Reshaping a minibinder against a bacterial acetyltransferase

A tryptophan on one of the target's strands offers a broad aromatic face, with loops bearing a phenylalanine, an arginine and a pair of tyrosines elsewhere in the site. The target is the [ribosomal protein bS18]-alanine N-acetyltransferase of an unclassified Spirochaetota bacterium, and the binder is a helical protein of 73 residues. Every structure and binding effect here is computed, not measured.

Target sequence: MSKNSSTMSPVIRKATADDLESICRIEQEGQGRWSRIQFADELKLNFSRVYVIEDGGAVIGFAVAWIVADEIQLNNIGIKKEFRRRGLGTLIMNKIIMHPDDAGPRKKIYLEVSAQNKPAILFYRNNGFIEMGRRKNYYDSIDAILMERELRT

Starting binder: MNEEEAGKVMFRIFRLANPNEQRELAKIINSGLPTEETVERLEELREEVKERDPEDAKEIDELFDELIELVRE

Computed backbone of the complex, before any changes:
């Protein structure tokens, strides 16, 4: 038996429609930019992967990515507030990168992030992403930063 | 339609599109609509992207032409 009652045993799995309520609650704890309808639409897209992190049967994190050929676009990632800063964001990102159904290795992962979202930018930098460009005043006078990470072949 | 090749073209369009346009493109491709209606919606989106970003109009047209070709085959 575990000697540490705070030890997590997270399992990452594909989301289903039953997870939408939990995903939306986690999204609202963060930037709150995505609606339930947007998440539901992702479940219908053939190249979209929606993953959740479960611990003890509870959904504590999620990620949404578009995966085509050797490229990935990370569209959203959220970790339940009390579980942050425990490496879970990195864990689910690595699951997306090493998707078991993939025909071959991925070469690049891209994302766009609001220039105002400093915690996310720091998180991505700590995960090997670099800034590749900036889209000025794209959404209500807020810049979007394009970030990229090259992946080992 | 070759979904893998369509996705590659879509990712190139994404570099010219804003997030709302990216999402609309993804919805159109995965809509299950008849080919003719899908092409019609892609043409509408092409013009919207060009209106917002006229400096890239030539590249936008090239990519949408390629995507439409894939949708028809």
């Amino acid at each position: 038996m575990s000697k540490n009652s705070s030890t997590m045993s997270p399992v990452i799995r594909k989301a289903t429609a039953d997870d939408l309520e939990s995903i939306c609650r986690i999204e609202q704890e963060g930037q709150g930019r995505w609606s339930r309808i947007q998440f539901a639409d992702e479940l219908k897209l053939n190249f979209s992967r929606v993953y959740v992190i479960e611990d003890g049967g509870a959904v504590i994190g999620f990620a949404v990515a578009w995966i085509v050929a050797d490229e990935i676009q990370l569209n959203n990632i959220g970790i339940k507030k009390e579980f942050r800063r425990r490496g879970l964001g990195t864990l689910i990102m690595n699951k997306i990168i090493m998707h078991p159904d993939d025909a071959g290795p991925r070469k690049k992962i891209y994302l766009e992030v609001s220039a105002q979202n400093k915690p996310a930018i720091l998180f991505y930098r700590n995960n090997g992403f670099i800034e590749m460009g900036r889209r000025k005043n794209y959404y209500d006078s807020i810049d979007a930063i394009l970030m990229e990470r090259e992946l080992r072949t | 339609m070759n979904e893998e090749e369509a996705g590659k073209v879509m990712f190139r369009i994404f570099r010219l599109a804003n997030p709302n346009e990216q999402r609309e493109l993804a919805k159109i491709i995965n809509s299950g609509l008849p080919t003719e209606e899908t092409v019609e919606r892609l043409e509408e989106l092409r013009e919207e992207v060009k209106e917002r970003d006229p400096e890239d109009a030539k590249e936008i047209d090239e990519l949408f032409d390629e995507l439409i070709e894939l949708v028809r085959e």

Each step mutates the working design, the best binder so far, and is compared with it.

Does asparagine in place of Ala26, with methionine in place of Glu3, weaken or strengthen the predicted association? Result: it weakens it. Ala26, on the binder's second helix, rests against the target's Phe47 and Trp66, while Glu3 has no lasting contact. The variant cannot be placed reliably. A larger, polar side chain may suit those rings poorly, though neither mutation is tested alone.

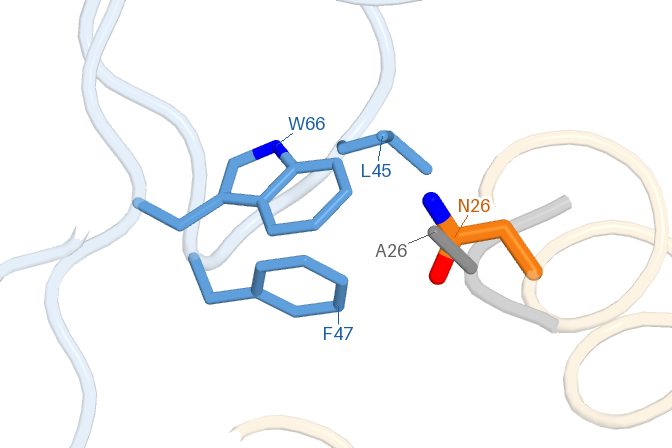
Asparagine in place of Ala26 near the target's Leu45, Phe47 and Trp66, with the old side chain gray, the new one orange and target residues blue. Here and below, any dashes link polar atoms that lie close in one sampled model; the text follows the consensus of the predictions, so the two can differ.

Which way does predicted binding move with aspartate in place of Gly7, phenylalanine in place of Leu16 and threonine in place of Pro19? Result: downward. On the first helix, Gly7 grazes the target's Val68 and Leu16 its Arg135; Pro19 has no settled partner in this model. No trustworthy complex emerges, so the cause stays open.

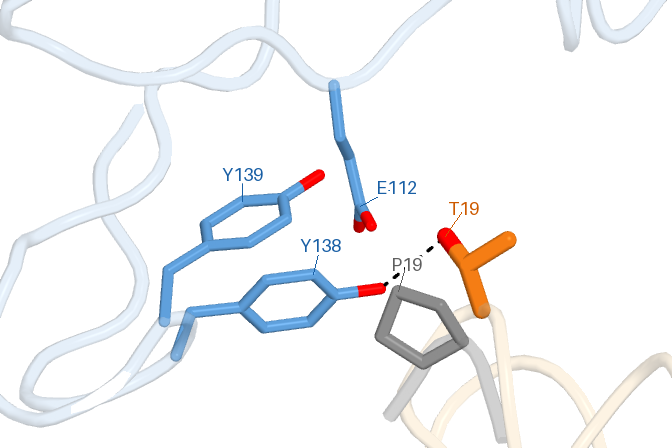
Threonine in place of Pro19, with the target's Glu112, Tyr138 and Tyr139.

With phenylalanine in place of Ala17, is the binder expected to bind more or less avidly? Result: less avidly, it seems. Ala17, in the loop between the first two helices, makes a backbone hydrogen bond with the target's Arg135. The variant's position is uncertain; perhaps this turn lacks room for a ring.

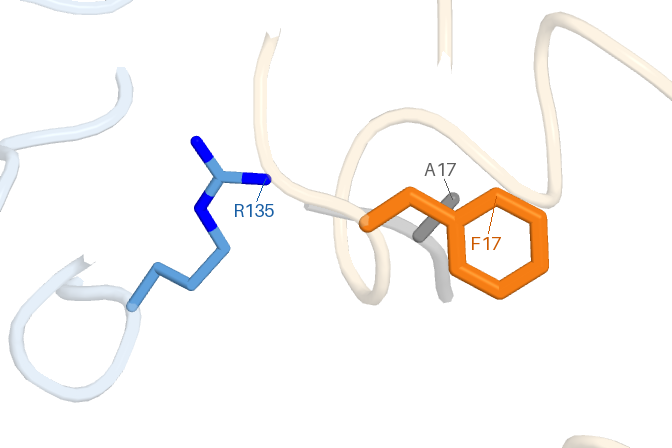
Phenylalanine in place of Ala17, with the target's Arg135.

Is methionine in place of Phe11 a gain or a loss for predicted binding? Result: seemingly a gain, and it is kept. Phe11, on the first helix, lies against the target's Val68, Glu71, Ile72 and Gln73; methionine retains only the first two. However, the binder's Arg15 gains a salt bridge to target Glu71, and its Asn30 a hydrogen bond to the backbone of target Asn46. A slimmer, flexible hydrophobic chain may let its neighbours settle.

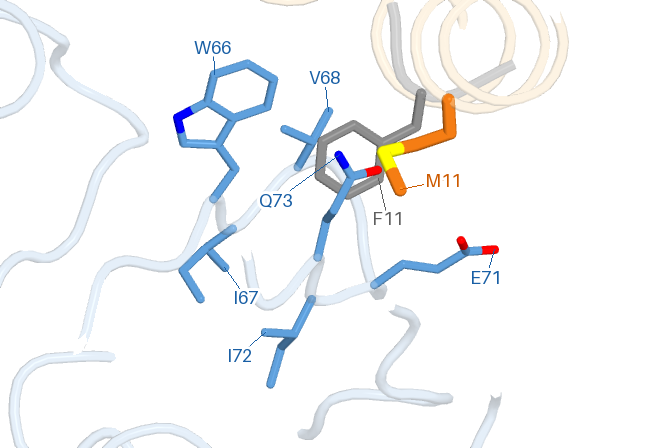
Methionine in place of Phe11, with the target's Val68, Glu71, Ile72 and Gln73.

Can alanine in place of Pro19 out-bind the working design in the model? Result: no, it falls short. Pro19, early in the second helix, now sits against the target's Tyr138 and Tyr139. Alanine trades this for a backbone hydrogen bond to Tyr138. Both newly gained bonds vanish, as does one from binder Gln22 to target Tyr138, and these wider losses may explain the drop.

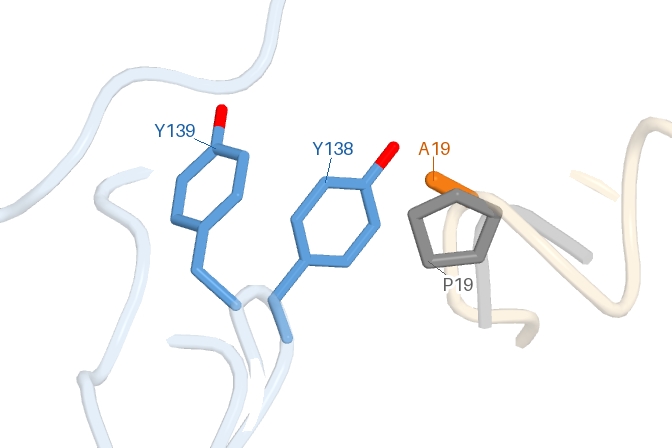
Alanine in place of Pro19, with the target's Tyr138 and Tyr139.

What does asparagine in place of Phe14 do to predicted affinity? Result: it lowers it. This first-helix position leaves the target's Trp66 to hydrogen-bond with its Gln73, and binder Asn30 loses its bond to the backbone of target Asn46. In this setting, the new polar contact apparently does not repay the lost ones.

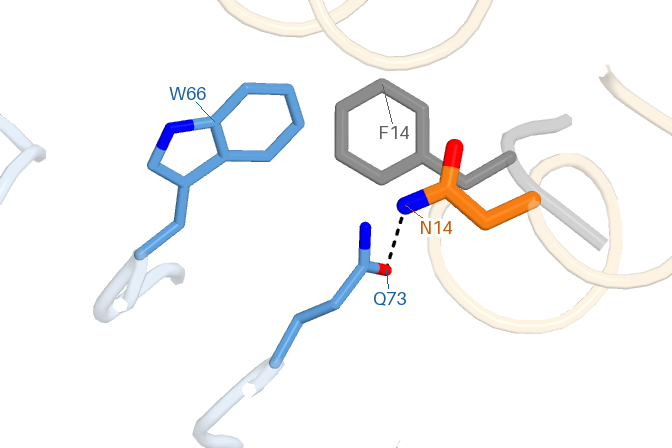
Asparagine in place of Phe14, with the target's Trp66 and Gln73.

Does tyrosine in place of Gly7 weaken or strengthen the modelled association? Result: it weakens it. The ring reaches the target's Phe47 and Val68, where glycine hardly makes contact. But binder Gln22 loses its hydrogen bond to target Tyr138, and binder Asn30 its bond to the backbone of target Asn46. Added packing may come at a cost elsewhere.

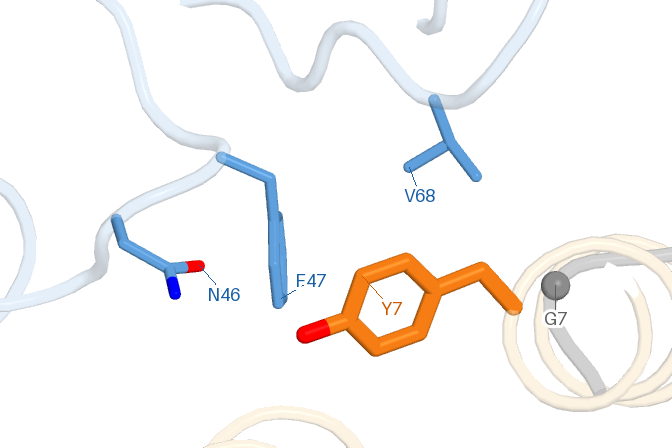
Tyrosine in place of Gly7, with the target's Asn46, Phe47 and Val68.

Where does predicted binding go with lysine in place of Asn20 and aspartate in place of Asn30? Result: upward, and both second-helix mutations are kept. Position 20 stays clear of the target. Asp30 preserves the hydrogen bonds to target Asn46, drops one to the backbone of Lys44, and extends its packing from Leu45 to Asn46 and Phe47. A carboxylate accepts hydrogen bonds well, which may suit this loop, but its effect is not isolated.

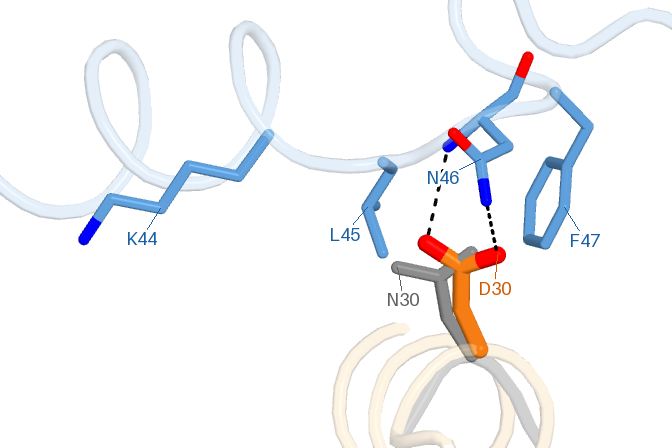
Aspartate in place of Asn30, with the target's Lys44, Leu45, Asn46 and Phe47.

After methionine in place of Phe14 and tyrosine in place of Arg52, is predicted binding more or less avid? Result: more avid, and both are carried forward. Met14 still leans on the target's Trp66. On the third helix, Arg52 holds a positive charge near the target's Arg135, whereas tyrosine lies against that arginine and hydrogen-bonds to the backbone of target Lys136. Binder Asp53 also gains a salt bridge to Arg135. Relief of repulsion plausibly contributes.

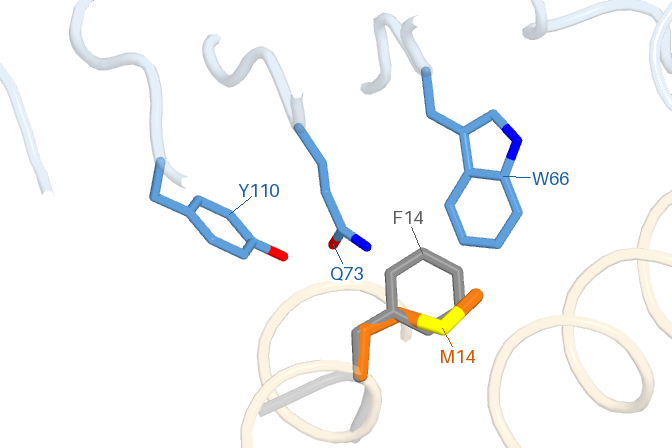
Methionine in place of Phe14, with the target's Trp66, Gln73 and Tyr110.

Would you call threonine in place of Glu4, with isoleucine in place of Leu16, a gain or a loss? Result: a large predicted loss. Position 4 still brushes the target's Ala69, and position 16 keeps a backbone hydrogen bond to its Arg135. Yet binder Lys8 leaves Ala69, and the Asp53 salt bridge breaks. Both new residues are beta-branched and might strain the first helix; the contacts hardly explain so steep a fall.

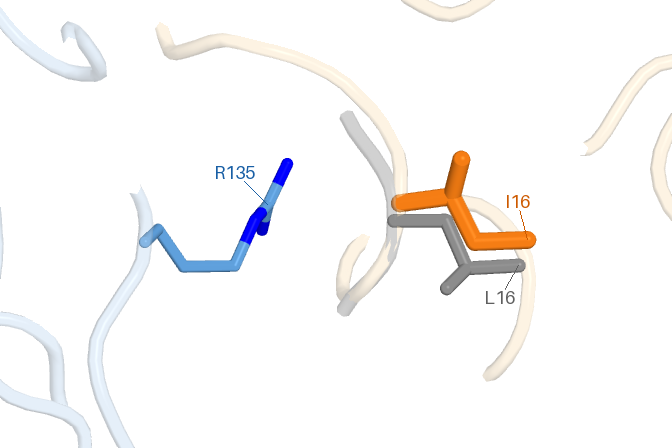
Isoleucine in place of Leu16, with the target's Arg135.

Can tyrosine in place of Lys8, with leucine in place of Ala17, beat the working design? Result: no, its predicted binding is weaker. Tyr8 keeps contact with the target's Ala69 and adds packing and a hydrogen bond at its Asp70. Leu17 makes a backbone bond to target Arg135, but binder Tyr52 loses its bond to target Lys136. Bulk at position 17 is again a suspect, though unproven here.

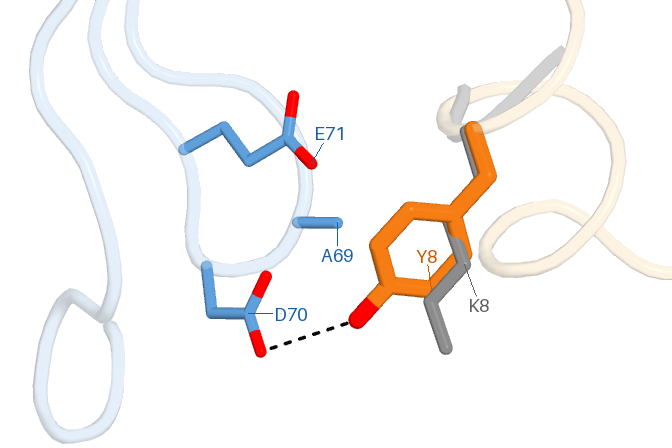
Tyrosine in place of Lys8, with the target's Ala69, Asp70 and Glu71.

What happens to predicted affinity with tyrosine in place of Gly7, asparagine in place of Met14 and tyrosine in place of Arg23? Result: it rises, and all three are kept. Tyr7 covers the target's Asn46, Phe47 and Val68, now hydrogen-bonding to Asn46. Asn14 exchanges target Trp66 for bonds to Gln73 and, through the backbone, Arg135. On the second helix, Tyr23 keeps arginine's contact with target Gln38 and adds packing and a hydrogen bond at Asp41. Tyr7 and Asn14 each lost alone earlier, so either their surroundings now suit them or Tyr23 outweighs their cost.

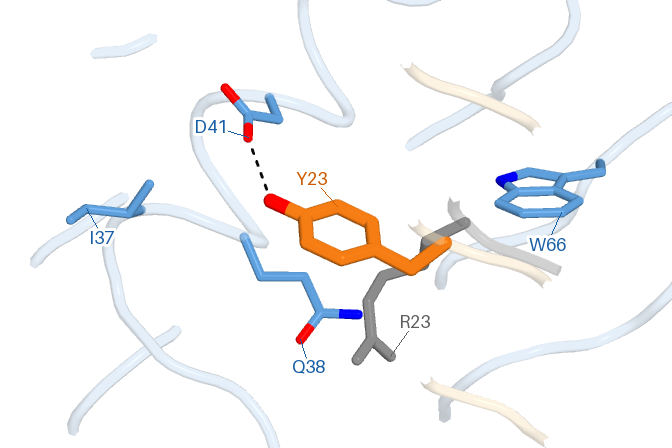
Tyrosine in place of Arg23, with the target's Ile37, Gln38, Asp41 and Trp66.

Does glycine in place of Tyr7, with arginine in place of Tyr52, weaken or strengthen the computed association? Result: it weakens it greatly. Glycine gives up the target's Asn46 and Phe47 and only skims Val68. Arginine abandons the target's Lys136 and Tyr138 and restores the like charge beside its Arg135. The tyrosines seem to matter as a pair, though their shares are unknown.

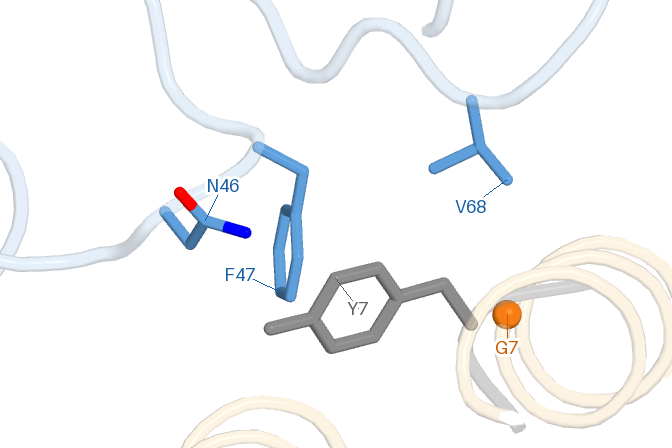
Glycine in place of Tyr7, with the target's Asn46, Phe47 and Val68.

In which direction do alanine in place of Leu16 and aspartate in place of Ala26 move predicted binding? Result: sharply downward. Leu16 has only a glancing contact with the target's Arg135, while Ala26 nestles against its Phe47 and Trp66. No dependable arrangement is found. Burying a charge against those rings would be costly, but losing leucine may also hurt.

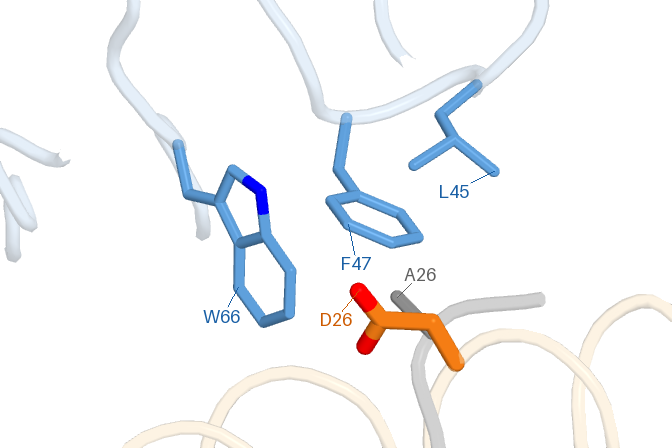
Aspartate in place of Ala26, with the target's Leu45, Phe47 and Trp66.

With alanine in place of Met11, glutamine in place of Pro19 and methionine in place of Gln22, is the modelled grip more or less avid? Result: less avid. Ala11 loses the target's Tyr110 and scarcely reaches Val68. Gln19 stays on the target's tyrosine pair, adding a backbone bond. Met22 keeps target Trp66 but cannot make glutamine's hydrogen bonds to Gln73 and Tyr138. Binder Asn14 and Tyr23 lose hydrogen bonds too, suggesting that both packing and the polar network suffer.

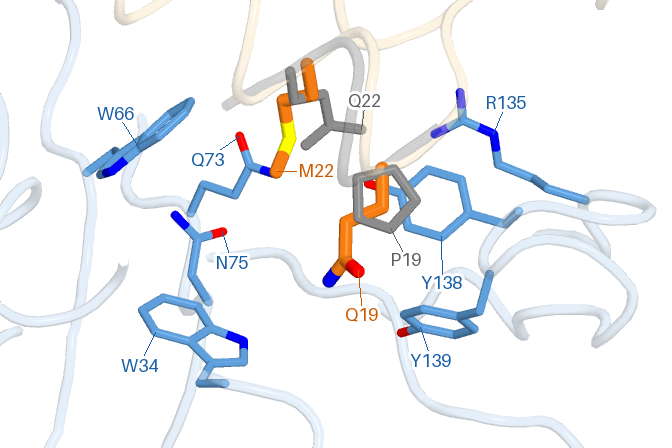
Methionine in place of Gln22 and glutamine in place of Pro19, with the target's Trp66, Gln73, Tyr138 and Tyr139.

Is alanine in place of Pro19, with lysine in place of both Glu48 and Glu59, a predicted gain or loss? Result: seemingly a wash, so the working design stands. The lysines, on the third and fourth helices, stay off the target, as do the glutamates. Unlike before, Ala19 retains the target's Tyr138 and Tyr139 while adding a backbone bond, which may be why it is tolerated.

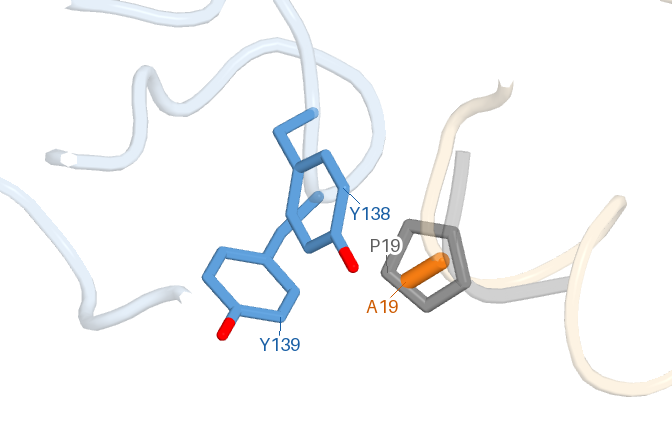
Alanine in place of Pro19, with the target's Tyr138 and Tyr139.

Can leucine in place of Ala26 out-bind the working design in the model? Result: no, it falls far short. Leucine keeps the target's Trp66 but swaps Phe47 for Leu45. Binder Tyr7 loses target Asn46, and binder Asn14 its bond to target Gln73. Since even a hydrophobic replacement fares badly, size appears to be the limit here.

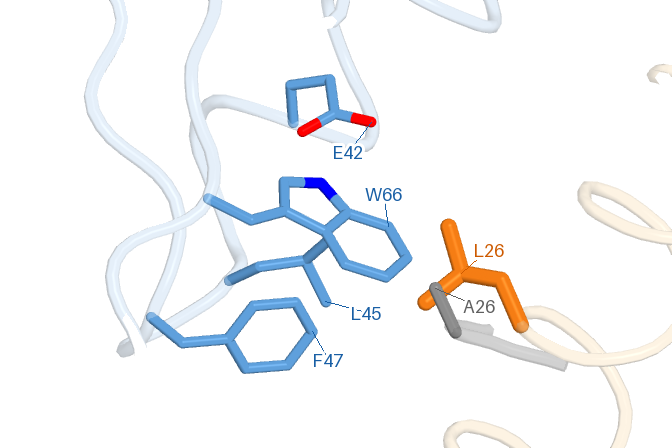
Leucine in place of Ala26, with the target's Glu42, Leu45, Phe47 and Trp66.

What does glutamine in place of Glu3, with alanine in place of Pro19, do to predicted affinity? Result: it leaves it about unchanged, and neither is kept. Position 3 only brushes the target's Asn46 either way. Ala19 again holds the target's tyrosine pair and adds a backbone bond, while binder Asp30 loses one hydrogen bond to Asn46; these small changes may cancel.

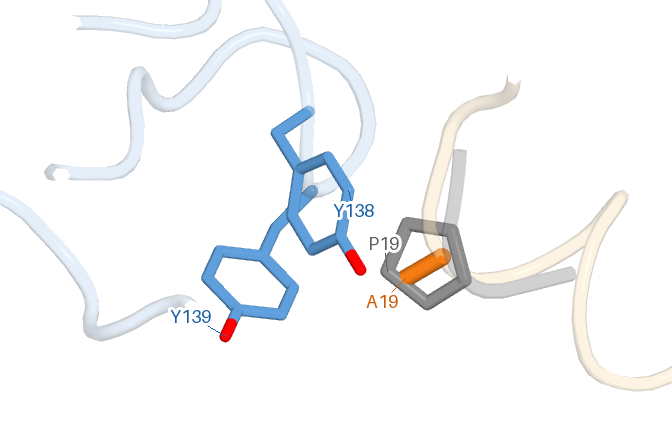
Alanine in place of Pro19, beside the target's Tyr138 and Tyr139.

The best design overall comes from the twelfth step and carries Tyr7, Met11, Asn14, Lys20, Tyr23, Asp30 and Tyr52. It is predicted to bind far better than the start, with a confidently modelled interface.

Final binder: MNEEEAYKVMMRINRLANPKEQYELAKIIDSGLPTEETVERLEELREEVKEYDPEDAKEIDELFDELIELVRE

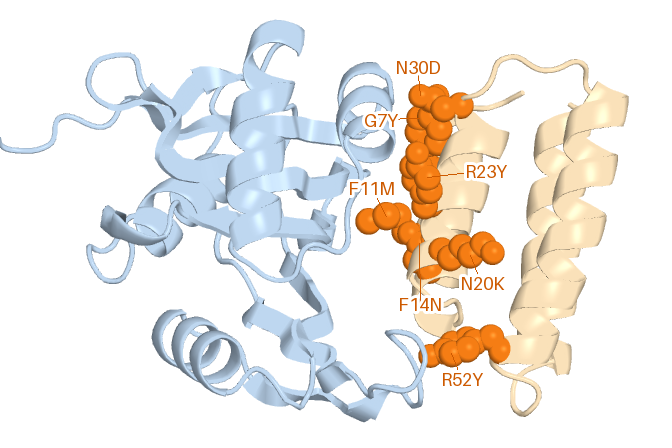
The whole final complex, with the target pale blue, the binder pale orange and side chains that differ from the start as orange spheres.

What does this target want? The predictions favor a small alanine at binder position 26 against the target's Phe47 and Trp66, and a flexible hydrophobic methionine at 11 against its Val68 and Tyr110. They favor polar partners for target Gln73 at 22 and, in the final setting, at 14, with aspartate at 30 for the Asn46 loop. Tyrosines at 7, 23 and 52 combine packing with hydrogen bonds, reaching the target's Asn46, Asp41 and Lys136 respectively, though each enters with other mutations. Binder Asn14, Arg15 and Ala17 hold target Arg135 through backbone bonds, and proline at 19, or alanine in the final setting, covers its Tyr138 and Tyr139.

The predictions disfavor larger residues at 26 or 17 and, less certainly, positive charge at 52 or replacing Leu16. Above all, they favor mutations that preserve the surrounding hydrogen bonds, since a new local contact can cost more than it brings.